A minibinder against a Streptomycetaceae mandelate racemase family protein

The starting design is a helical minibinder of 77 residues that lays its first helix across the target, with its second and fourth helices adding contacts. The target is a mandelate racemase/muconate lactonizing enzyme C-terminal domain-containing protein from Streptomycetaceae.

Target sequence: MIAVELATARVSGRTRWDVLRLRDRDGAVGLGEYSDAGDGAARLWPGLAARLADGVEVATVLAELDQLATGPDRFTVLTVRGGLEQAATDLAARRAGQPLWRWLGGRAPRPVRRYANLNRALRHRTPEEFGEVAAAALATGYTALKCAPFDGLAPDERLRGGLDRARAVRRAAPGAELMVDVHGLLTLDQVLSAAGELAGLGLRWLEDAVAPDDPAGLAAVHAADIAPLAGGEFATAPEQVGPALRSGRLAWLLPDVKHAGGPTAARRLAEEALAAGAGVSLHSPSGPVATAAGLHLAAALGPSVETEFAFGEAAWRRLSVSPAESPDGPWITPPDGPGLGLDLDPAHWTVTSPTPAARRDLHRSSR

Starting binder sequence: MLTREDKIIFVIYLYHFLQDEADNDDEDSPFTKEEREKLLAELKEMIEAILTGDDKKIDESDLDYDKELKKIMKSLK

Co-folded model of the target and the binder:
């Protein structure tokens, strides 16, 4: 019998971190993050919680979520599955008295290289603000930065305005490794027309300029010789990215432990990329729980696996968990201790149960 | 204990938070208009210190990070 609790931290007026807590009968708690799952995630938890409370095995519930992951709800269902598998894996490692990286088959804890995702710290998104946030990330010790400069611009201003934003980051950070995330917002013709300007930024990678499962588009952008190409934050199975990886045209794979449907799928994706000679950086514009799960996975996979880290999104992020996050410039080590090696700091999270209202509707049965 | 990294992140976060409130005329703000104006002026100086690498000015800030953070956390409920 497993009890489900939901922990939410509001990060801004419009964004939040969403964490699942699985409590076993002995009081041990496993944590999993399902942030950015979409508004429909909340309606899934009452049914899932009832199944787990009735003693259904987590593996069976995960398989049921795989069956439900279809159509327009697929993304939400798989991200909720991602949270559930993270929590179950954390709980299993805690029960075994092992840090999660060892539970996943790793040989040693190791520092993981992180880069600063600037996107969640940006509010006005002017070129000046992009430069300010980039400079702040450098001042905290980052040596690699990623921005998504084309977001929030009207179609007829998107290319020019986005390039102005990206140039502001490069000017503020002339020696840093720089990545640009297109978010699929430019047409192929726009990407190709700007190839020289994008190449002039000196990018470590160009992310999501074309979908990894679009072989003609991938070939065209690769031939433009802009930068190594990256993608795959929404990939859930190796076959979705295998052809892009084997062709050599996708140089970086960016699995997300939430959106892949959990650490198992994220691991398989990373292993496919490494076997093909591609780089791996775990996609994590996420709160501290999903990021910690990714750190343990990266440590288990090997020293070449890196991570995204959401810079500046919440001033209190580091203290939202106990022990506090302890980055060291461009490095962060998986927390010590069983499982994830951290717990939620109750001062920063609101914890609720997903089933009390449904149970109260049946007052006649619970007296 | 706040680290230097904590202070830098807080400066960027608070500055942009307060600018967003001022630009959107947010009546639910945990800060009065007078408080916003005073903080924005101080934070603008800190942003300039970050941009120029003036670590001394950053380290010597007397901004009450705990007080201002508590206001924001309450507003996010």
């Amino acid at each position: 019998m497993i009890a489900v609790e939901l922990a939410t931290a509001r990060v801004s007026g419009r964004t939040r971190w969403d964490v699942l807590r699985l409590r076993d009968r002995d009081g041990a708690v496993g944590l999993g993050e399902y942030s950015d799952a979409g508004d429909g995630a909340a309606r899934l938890w009452p049914g899932l919680a009832a199944r787990l409370a009735d003693g259904v095995e987590v593996a069976t519930v995960l398989a049921e979520l795989d069956q439900l992951a279809t159509g327009p709800d697929r993304f939400t269902v798989l991200t909720v599955r991602g949270g559930l598998e993270q929590a179950a894996t954390d709980l299993a490692a805690r029960r075994a008295g092992q840090p999660l990286w060892r539970w996943l088959g790793g040989r040693a804890p190791r520092p993981v290289r992180r880069y600063a995702n600037l996107n969640r710290a940006l509010r006005h998104r002017t070129p000046e603000e992009f430069g300010e946030v980039a400079a702040a990330a450098l001042a905290t010790g980052y040596t690699a930065l990623k921005c998504a400069p084309f977001d929030g611009l009207a179609p007829d201003e998107r290319l020019r305005g986005g390039l102005d934003r990206a140039r502001a980051v490069r000017r503020a950070a002339p020696g840093a490794e720089l990545m640009v995330d297109v978010h699929g917002l430019l047409t192929l013709d726009q990407v190709l027309s700007a190839a020289g300007e994008l190449a002039g930024l000196g990018l470590r990678w160009l992310e999501d300029a074309v979908a990894p499962d679009d072989p003609a588009g991938l070939a065209a952008v690769h031939a433009a010789d802009i930068a190594p190409l990256a993608g795959g934050e929404f990939a859930t199975a190796p076959e979705q990215v295998g052809p892009a990886l084997r062709s050599g045209r996708l140089a970086w794979l960016l699995p997300d432990v939430k959106h892949a449907g959990g650490p198992t799928a994220a691991r398989r994706l990373a292993e496919e990329a490494l076997a093909a000679g591609a780089g791996v950086s775990l996609h994590s514009p996420s709160g501290p729980v999903a990021t910690a799960a990714g750190l343990h996975l990266a440590a288990a996979l090997g020293p070449s696996v890196e991570t995204e880290f959401a810079f500046g999104e919440a001033a209190w992020r580091r203290l939202s968990v106990s022990p506090a996050e302890s980055p060291d410039g461009p490095w962060i080590t998986p927390p010590d201790g069983p499982g994830l090696g951290l717990d939620l700091d109750p001062a920063h999270w609101t914890v609720t149960s997903p089933t009390p209202a449904a149970r109260r509707d049946l007052h006649r049965s619970s007296r | 204990m706040l680290t230097r990294e904590d202070k830098i992140i807080f400066v960027i976060y608070l500055y942009h938070f307060l600018q967003d409130e001022a630009d959107n005329d947010d009546e639910d703000s945990p800060f009065t208009k007078e408080e916003r104006e005073k903080l924005l002026a101080e934070l603008k100086e800190m942003i300039e210190a970050i941009l120029t690498g003036d670590d001394k000015k950053i380290d010597e800030s007397d901004l009450d990070y705990d007080k201002e953070l508590k206001k924001i956390m309450k507003s996010l409920k």

On the binder's first helix, I8 and I12 rest on a target patch formed by A136, A139 and T140, while I9, F10 and Y13 cover the target stretch from F311 to A315. Binder E5 and D6 form salt bridges with target R114 and R318, respectively, and binder H16 hydrogen-bonds to target E129. The second helix leans on target E132, A135 and A136, and the fourth meets target R10, S12, W316 and H348.

All structures and binding changes here are computed, not measured, and reflect how a structure prediction model rates each interface. Each mutant is compared with its parent, the best design up to that point, and substitutions always refer to the binder.

D6F/Q19H/L76N underperforms the starting design in silico by a wide margin. The mutant cannot be placed reliably on the target, so its new contacts are unknown. Phenylalanine cannot reproduce the salt bridge from binder D6 to target R318, and asparagine offers less nonpolar surface than the leucine lying against target S12. Either loss could matter, whereas binder Q19 only grazes target H124 in the parent. The starting design is kept.

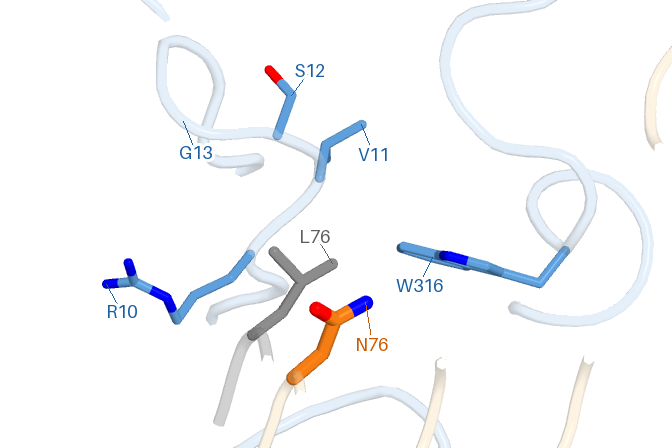
L76N beside target R10, V11, S12 and W316, with the old side chain gray, the new one orange and target residues blue. The close-ups each come from a single predicted structure, whose polar contacts are dashed; a bond that most other predictions lack is treated as absent in the text.

With H16Y/D20E/L51V, predicted binding is improved. On the first helix, tyrosine keeps the histidine's packing against target R123 and E129, adds H124, and hydrogen-bonds to E132 instead of E129. Binder D20 only brushes the target, while the longer E20 forms salt bridges with target R14 and R123. Binder V51 rests on target E132 as the leucine does. The larger ring and the new charge pairing are both plausible contributors, and this mutant becomes the parent.

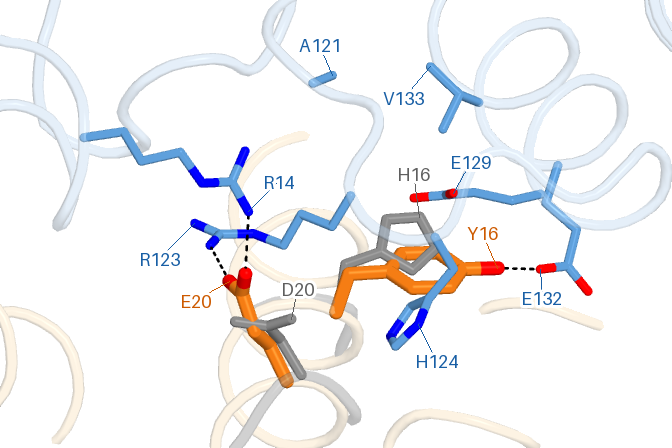
H16Y and D20E with target R14, R123, H124, E129 and E132.

E48D/D59L/E60Q leaves predicted binding essentially unchanged. Binder positions 59 and 60, on the third helix, make no lasting contact with the target before or after. On the second helix, D48 sits near the like charge of target E132, an unfavorable pairing in principle but one with no evident net cost. The parent stays.

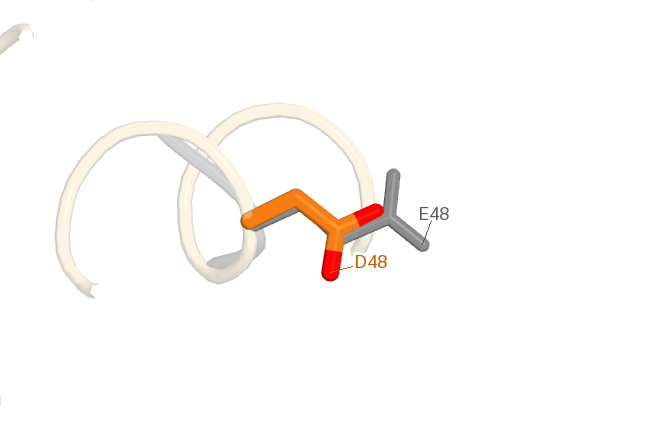
E48D, with no target residue near enough to be drawn.

The modelled interface improves with E5P/M46L/L63I. Proline lies against target T140 as the glutamate does, and binder positions 46 and 63 remain off the interface. Some contacts even disappear, including the hydrogen bond from binder R4 to the backbone of target A139, so the contacts do not explain the gain. Proline is often comfortable near the start of a helix and may steady this one, but that is an inference. All three substitutions are carried forward.

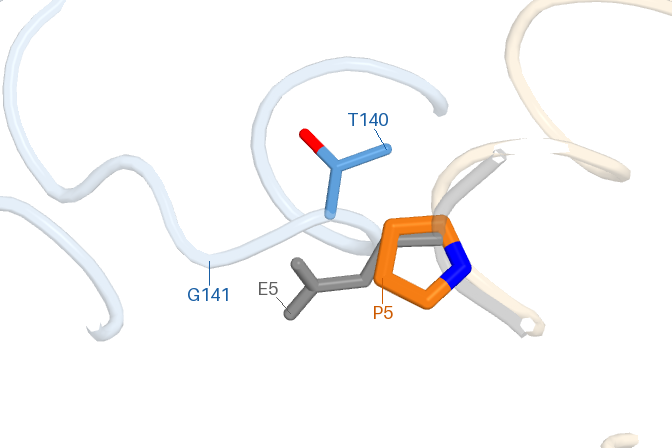
E5P next to target T140 and G141.

For P5L/D23Q/L76E, predicted binding is greatly reduced. Binder L5 still meets target T140, and position 23 stays at the fringe of target H124. The conspicuous change is on the fourth helix, where the parent's L76 nestles against target R10, V11, S12 and W316, but glutamate merely skims R10. A carboxylate probably suits this site poorly despite the nearby arginine, though losing the proline may also count. The mutant is dropped.

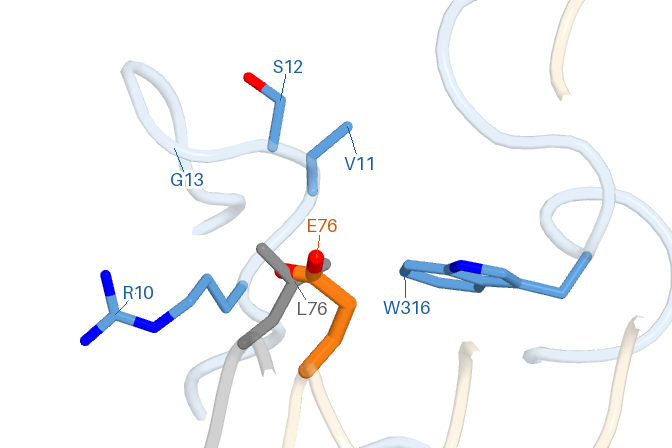
L76E with target R10 through G13 and W316.

D23E/T52A/I72V/M73K outperforms the parent in silico. Lysine at binder position 73 preserves methionine's packing against target W316 and H348 and adds a hydrogen bond to H348, as a long aliphatic chain with a polar tip can. The other substituted positions have little or no target contact. Elsewhere, binder I9 shifts from target T140 toward G312, and binder I50 regains target A135. The new hydrogen bond may help, but its effect is not isolated. This mutant is the new parent.

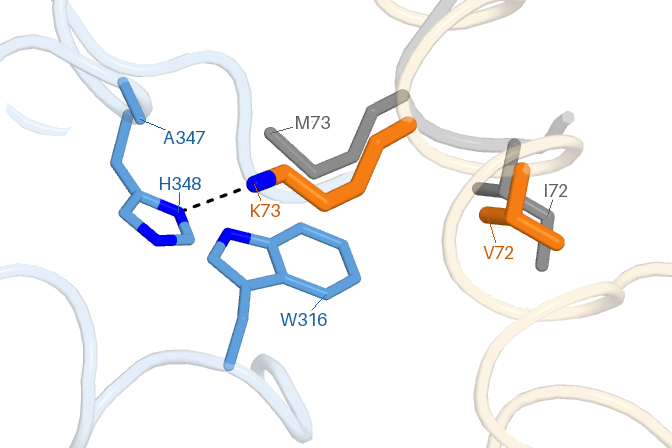
M73K and I72V near target W316, A347 and H348.

I12D/Q19M/E23D makes the modelled interface deteriorate sharply. Binder I12 sits against the methyl group of target A136, whereas aspartate loses that contact and scarcely reaches target A121 and V133. Placing a charge on this nonpolar surface is the likeliest problem. Binder M19 also gives up the hydrogen bond that the parent's glutamine now makes with target H124, while position 23 remains peripheral. None of the three is retained.

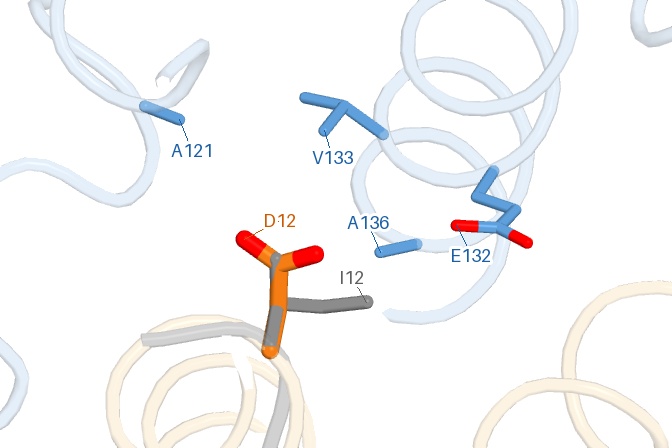
I12D among target A121, E132, V133 and A136.

Predicted binding is reduced by F10L/E20N/V51T/L76R. Neutral N20 loses the salt bridges to target R14 and R123. Binder R76 hydrogen-bonds to the backbone of target R10 and touches V11, but leaves S12 and W316. Binder L10 and T51 keep their predecessors' partners, while the unaltered Y13 loses its hold on target V11, E313 and A314. The cost may be spread over several sites, and the parent stands.

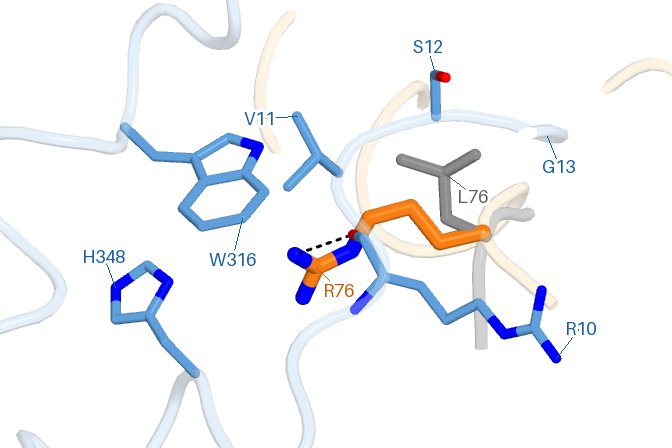
L76R alongside target R10, V11, S12, W316 and H348.

P5N/Y13M/L69M performs about as well as the parent in silico. Methionine at binder position 13 loses tyrosine's hydrogen bond to the backbone of target V11 and its close fit against E313, A314 and W316. Meanwhile, binder N5 adds a hydrogen bond to the backbone of target T140, and binder M69 reaches target A315 as well as W316. These gains may offset the loss, or the tyrosine may matter less than its contacts suggest. The parent is retained.

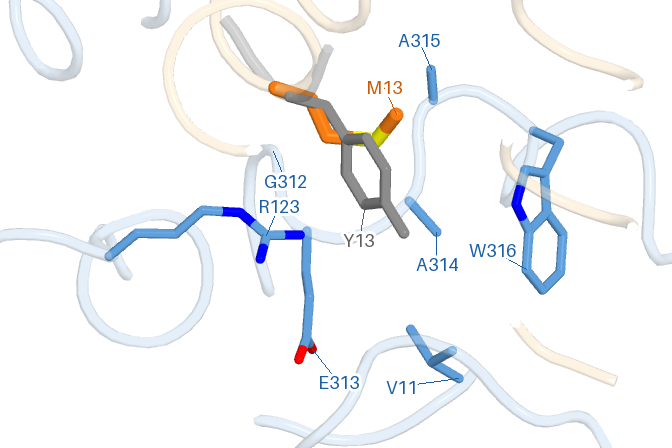
Y13M with target V11, R123 and G312 through W316.

With E20D/R36E/K73I, predicted binding is about unchanged. The shorter D20 keeps the salt bridge to target R123 and trades the one to R14 for a hydrogen bond to H124. Binder I73 holds on to target W316 but not H348, and position 36 stays off the interface. Either acid thus seems workable at position 20, and the lysine's hydrogen bond looks dispensable. These substitutions are not adopted.

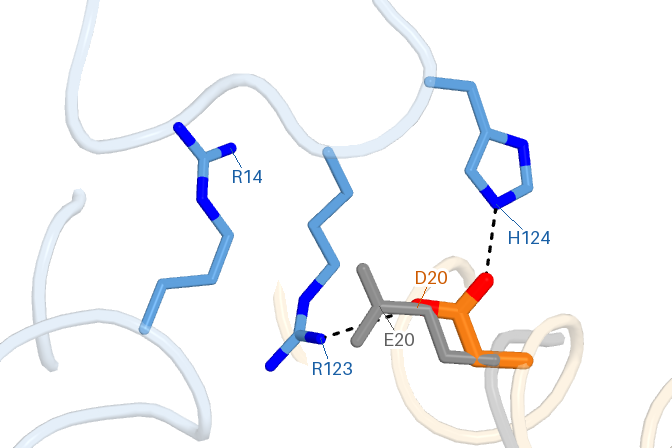
E20D facing target R14, R123 and H124.

P5M/K73G/K77A underperforms in silico. Glycine removes the side chain that lies against target W316 and H348, and it may also loosen the fourth helix. Binder A77 loses the terminal lysine's hydrogen bond to the backbone of target A347. Binder M5 reaches target P327 in addition to T140, but binder M1 no longer bonds to target R318. The losses near the binder's C-terminus are a reasonable explanation, and the parent remains.

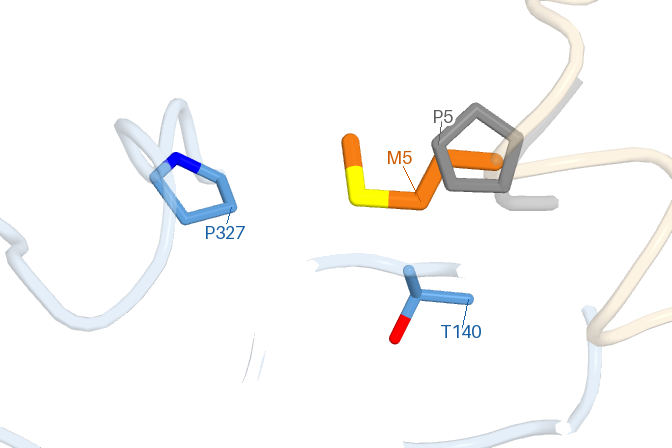
P5M beside target T140 and P327.

The modelled interface deteriorates with F10L/Y16W/E20R. Binder W16 covers the same target residues as tyrosine, R123, H124 and E129, but lacks its hydrogen bond to E132. Arginine at binder position 20 replaces an acid paired with target R14 and R123 and finds no stable partner, as expected between like charges. Binder L10 still touches target A315, so the lost polar interactions are the more obvious suspects. The mutant is set aside.

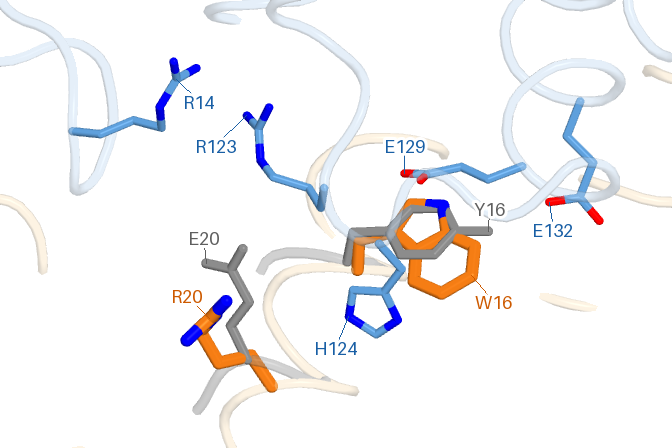
Y16W and E20R with target R14, R123, H124, E129 and E132.

E20D/E23L/K73H/K77R is roughly level with the parent in silico. Binder D20 again pairs with target R123 and hydrogen-bonds to H124, and L23 gives up only a glancing contact. Binder H73 lies against target W316 and H348 without the lysine's hydrogen bond, while binder R77 preserves the bond to the backbone of target A347. Most interactions survive in some form, which fits the neutral result. The parent is unchanged.

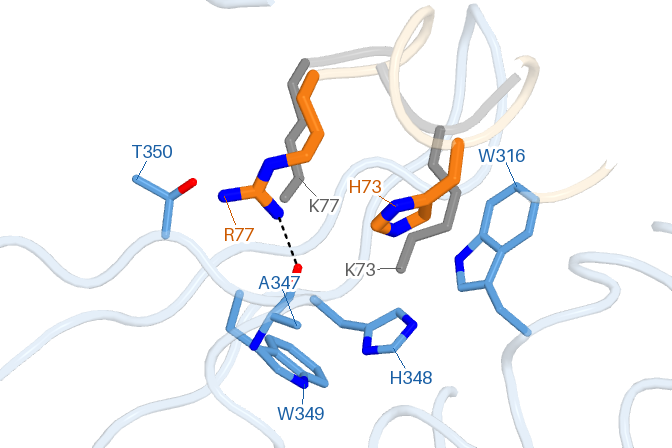
K73H and K77R near target W316 and A347 through T350.

With P5R/D6E/E20K, predicted binding is severely reduced. No dependable bound arrangement emerges, so any explanation rests on the parent's contacts. Lysine reverses the charge facing target R14 and R123, arginine puts a long cation where proline meets target T140, and glutamate lengthens the acid paired with target R318. Repulsion at position 20 is plausible, but the other two substitutions may add to it. Nothing is carried forward.

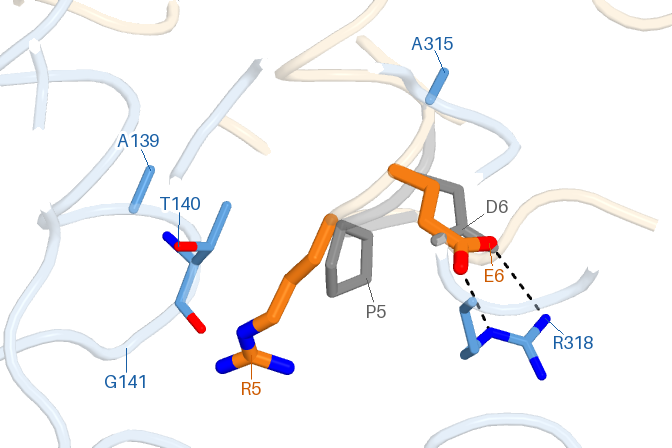
P5R and D6E with target A139, T140, A315 and R318.

T3S/P5E/K44N underperforms the parent in silico. On the second helix, K44 forms salt bridges with target E128 and E132, and asparagine forms neither. Binder E5 recovers the starting design's salt bridge to target R114, while binder S3 loses only a faint contact with target R318. Binder M1 and I9 also release target R318 and G312, respectively. Losing the lysine, the proline or both probably outweighs the restored charge pair, and the parent is kept.

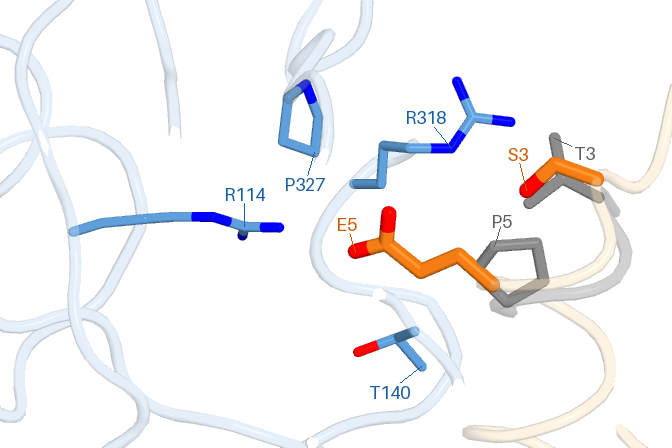
P5E and T3S with target R114, T140, R318 and P327.

A22V/D55A/Y65F has no clear effect on predicted binding. Binder positions 22 and 65 have no persistent target contact in either form. On the third helix, shortening D55 to alanine weakens its contact with target A139, which suggests that this contact contributes little. The parent again stays.

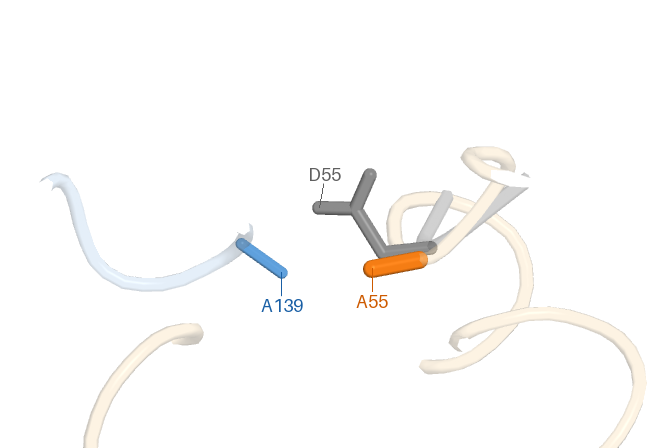
D55A next to target A139.

The best design overall is the one produced by D23E/T52A/I72V/M73K. Relative to the start it carries E5P/H16Y/D20E/D23E/M46L/L51V/T52A/L63I/I72V/M73K. It far outperforms the starting design in silico, and its interface is predicted with confidence.

Final binder sequence: MLTRPDKIIFVIYLYYFLQEEAENDDEDSPFTKEEREKLLAELKELIEAIVAGDDKKIDESDIDYDKELKKVKKSLK

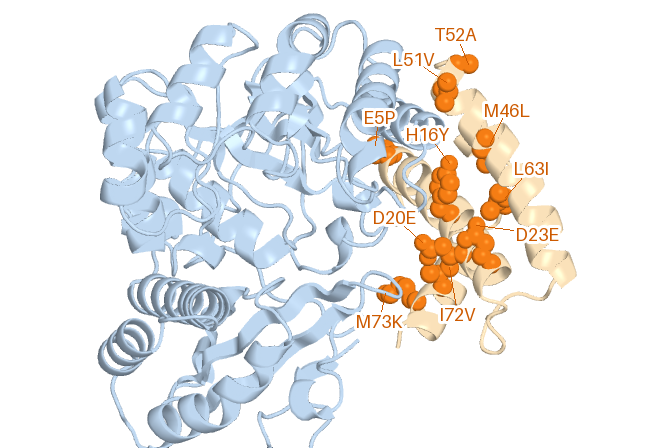
The final complex, with the target pale blue, the binder pale orange and the side chains that differ from the start as orange spheres.

The predictions favor a binder whose first helix has a nonpolar middle and polar ends, although every mutant combines substitutions and single-position preferences are therefore inferred. Binder I8, I9, F10 and I12 cover the small side chains around target A136 and A315. Tyrosine at binder position 16 combines packing with a hydrogen bond to target E132. Acids at binder positions 6 and 20 match target R318 and R123, with either glutamate or aspartate serving at 20, and binder K44 complements target E128 and E132.

At binder position 5, compact proline or asparagine accompanies better predictions than longer side chains do. On the fourth helix, the predictions favor leucine at 76 and a side chain at 73 that reaches target W316, such as lysine, isoleucine or histidine. Lysine and arginine both serve at 77. The substitutions to avoid, on this computed evidence, are aspartate at 12, a neutral or positive residue at 20, glycine at 73, a polar or charged residue at 76, and removal of the charge at 6 or 44.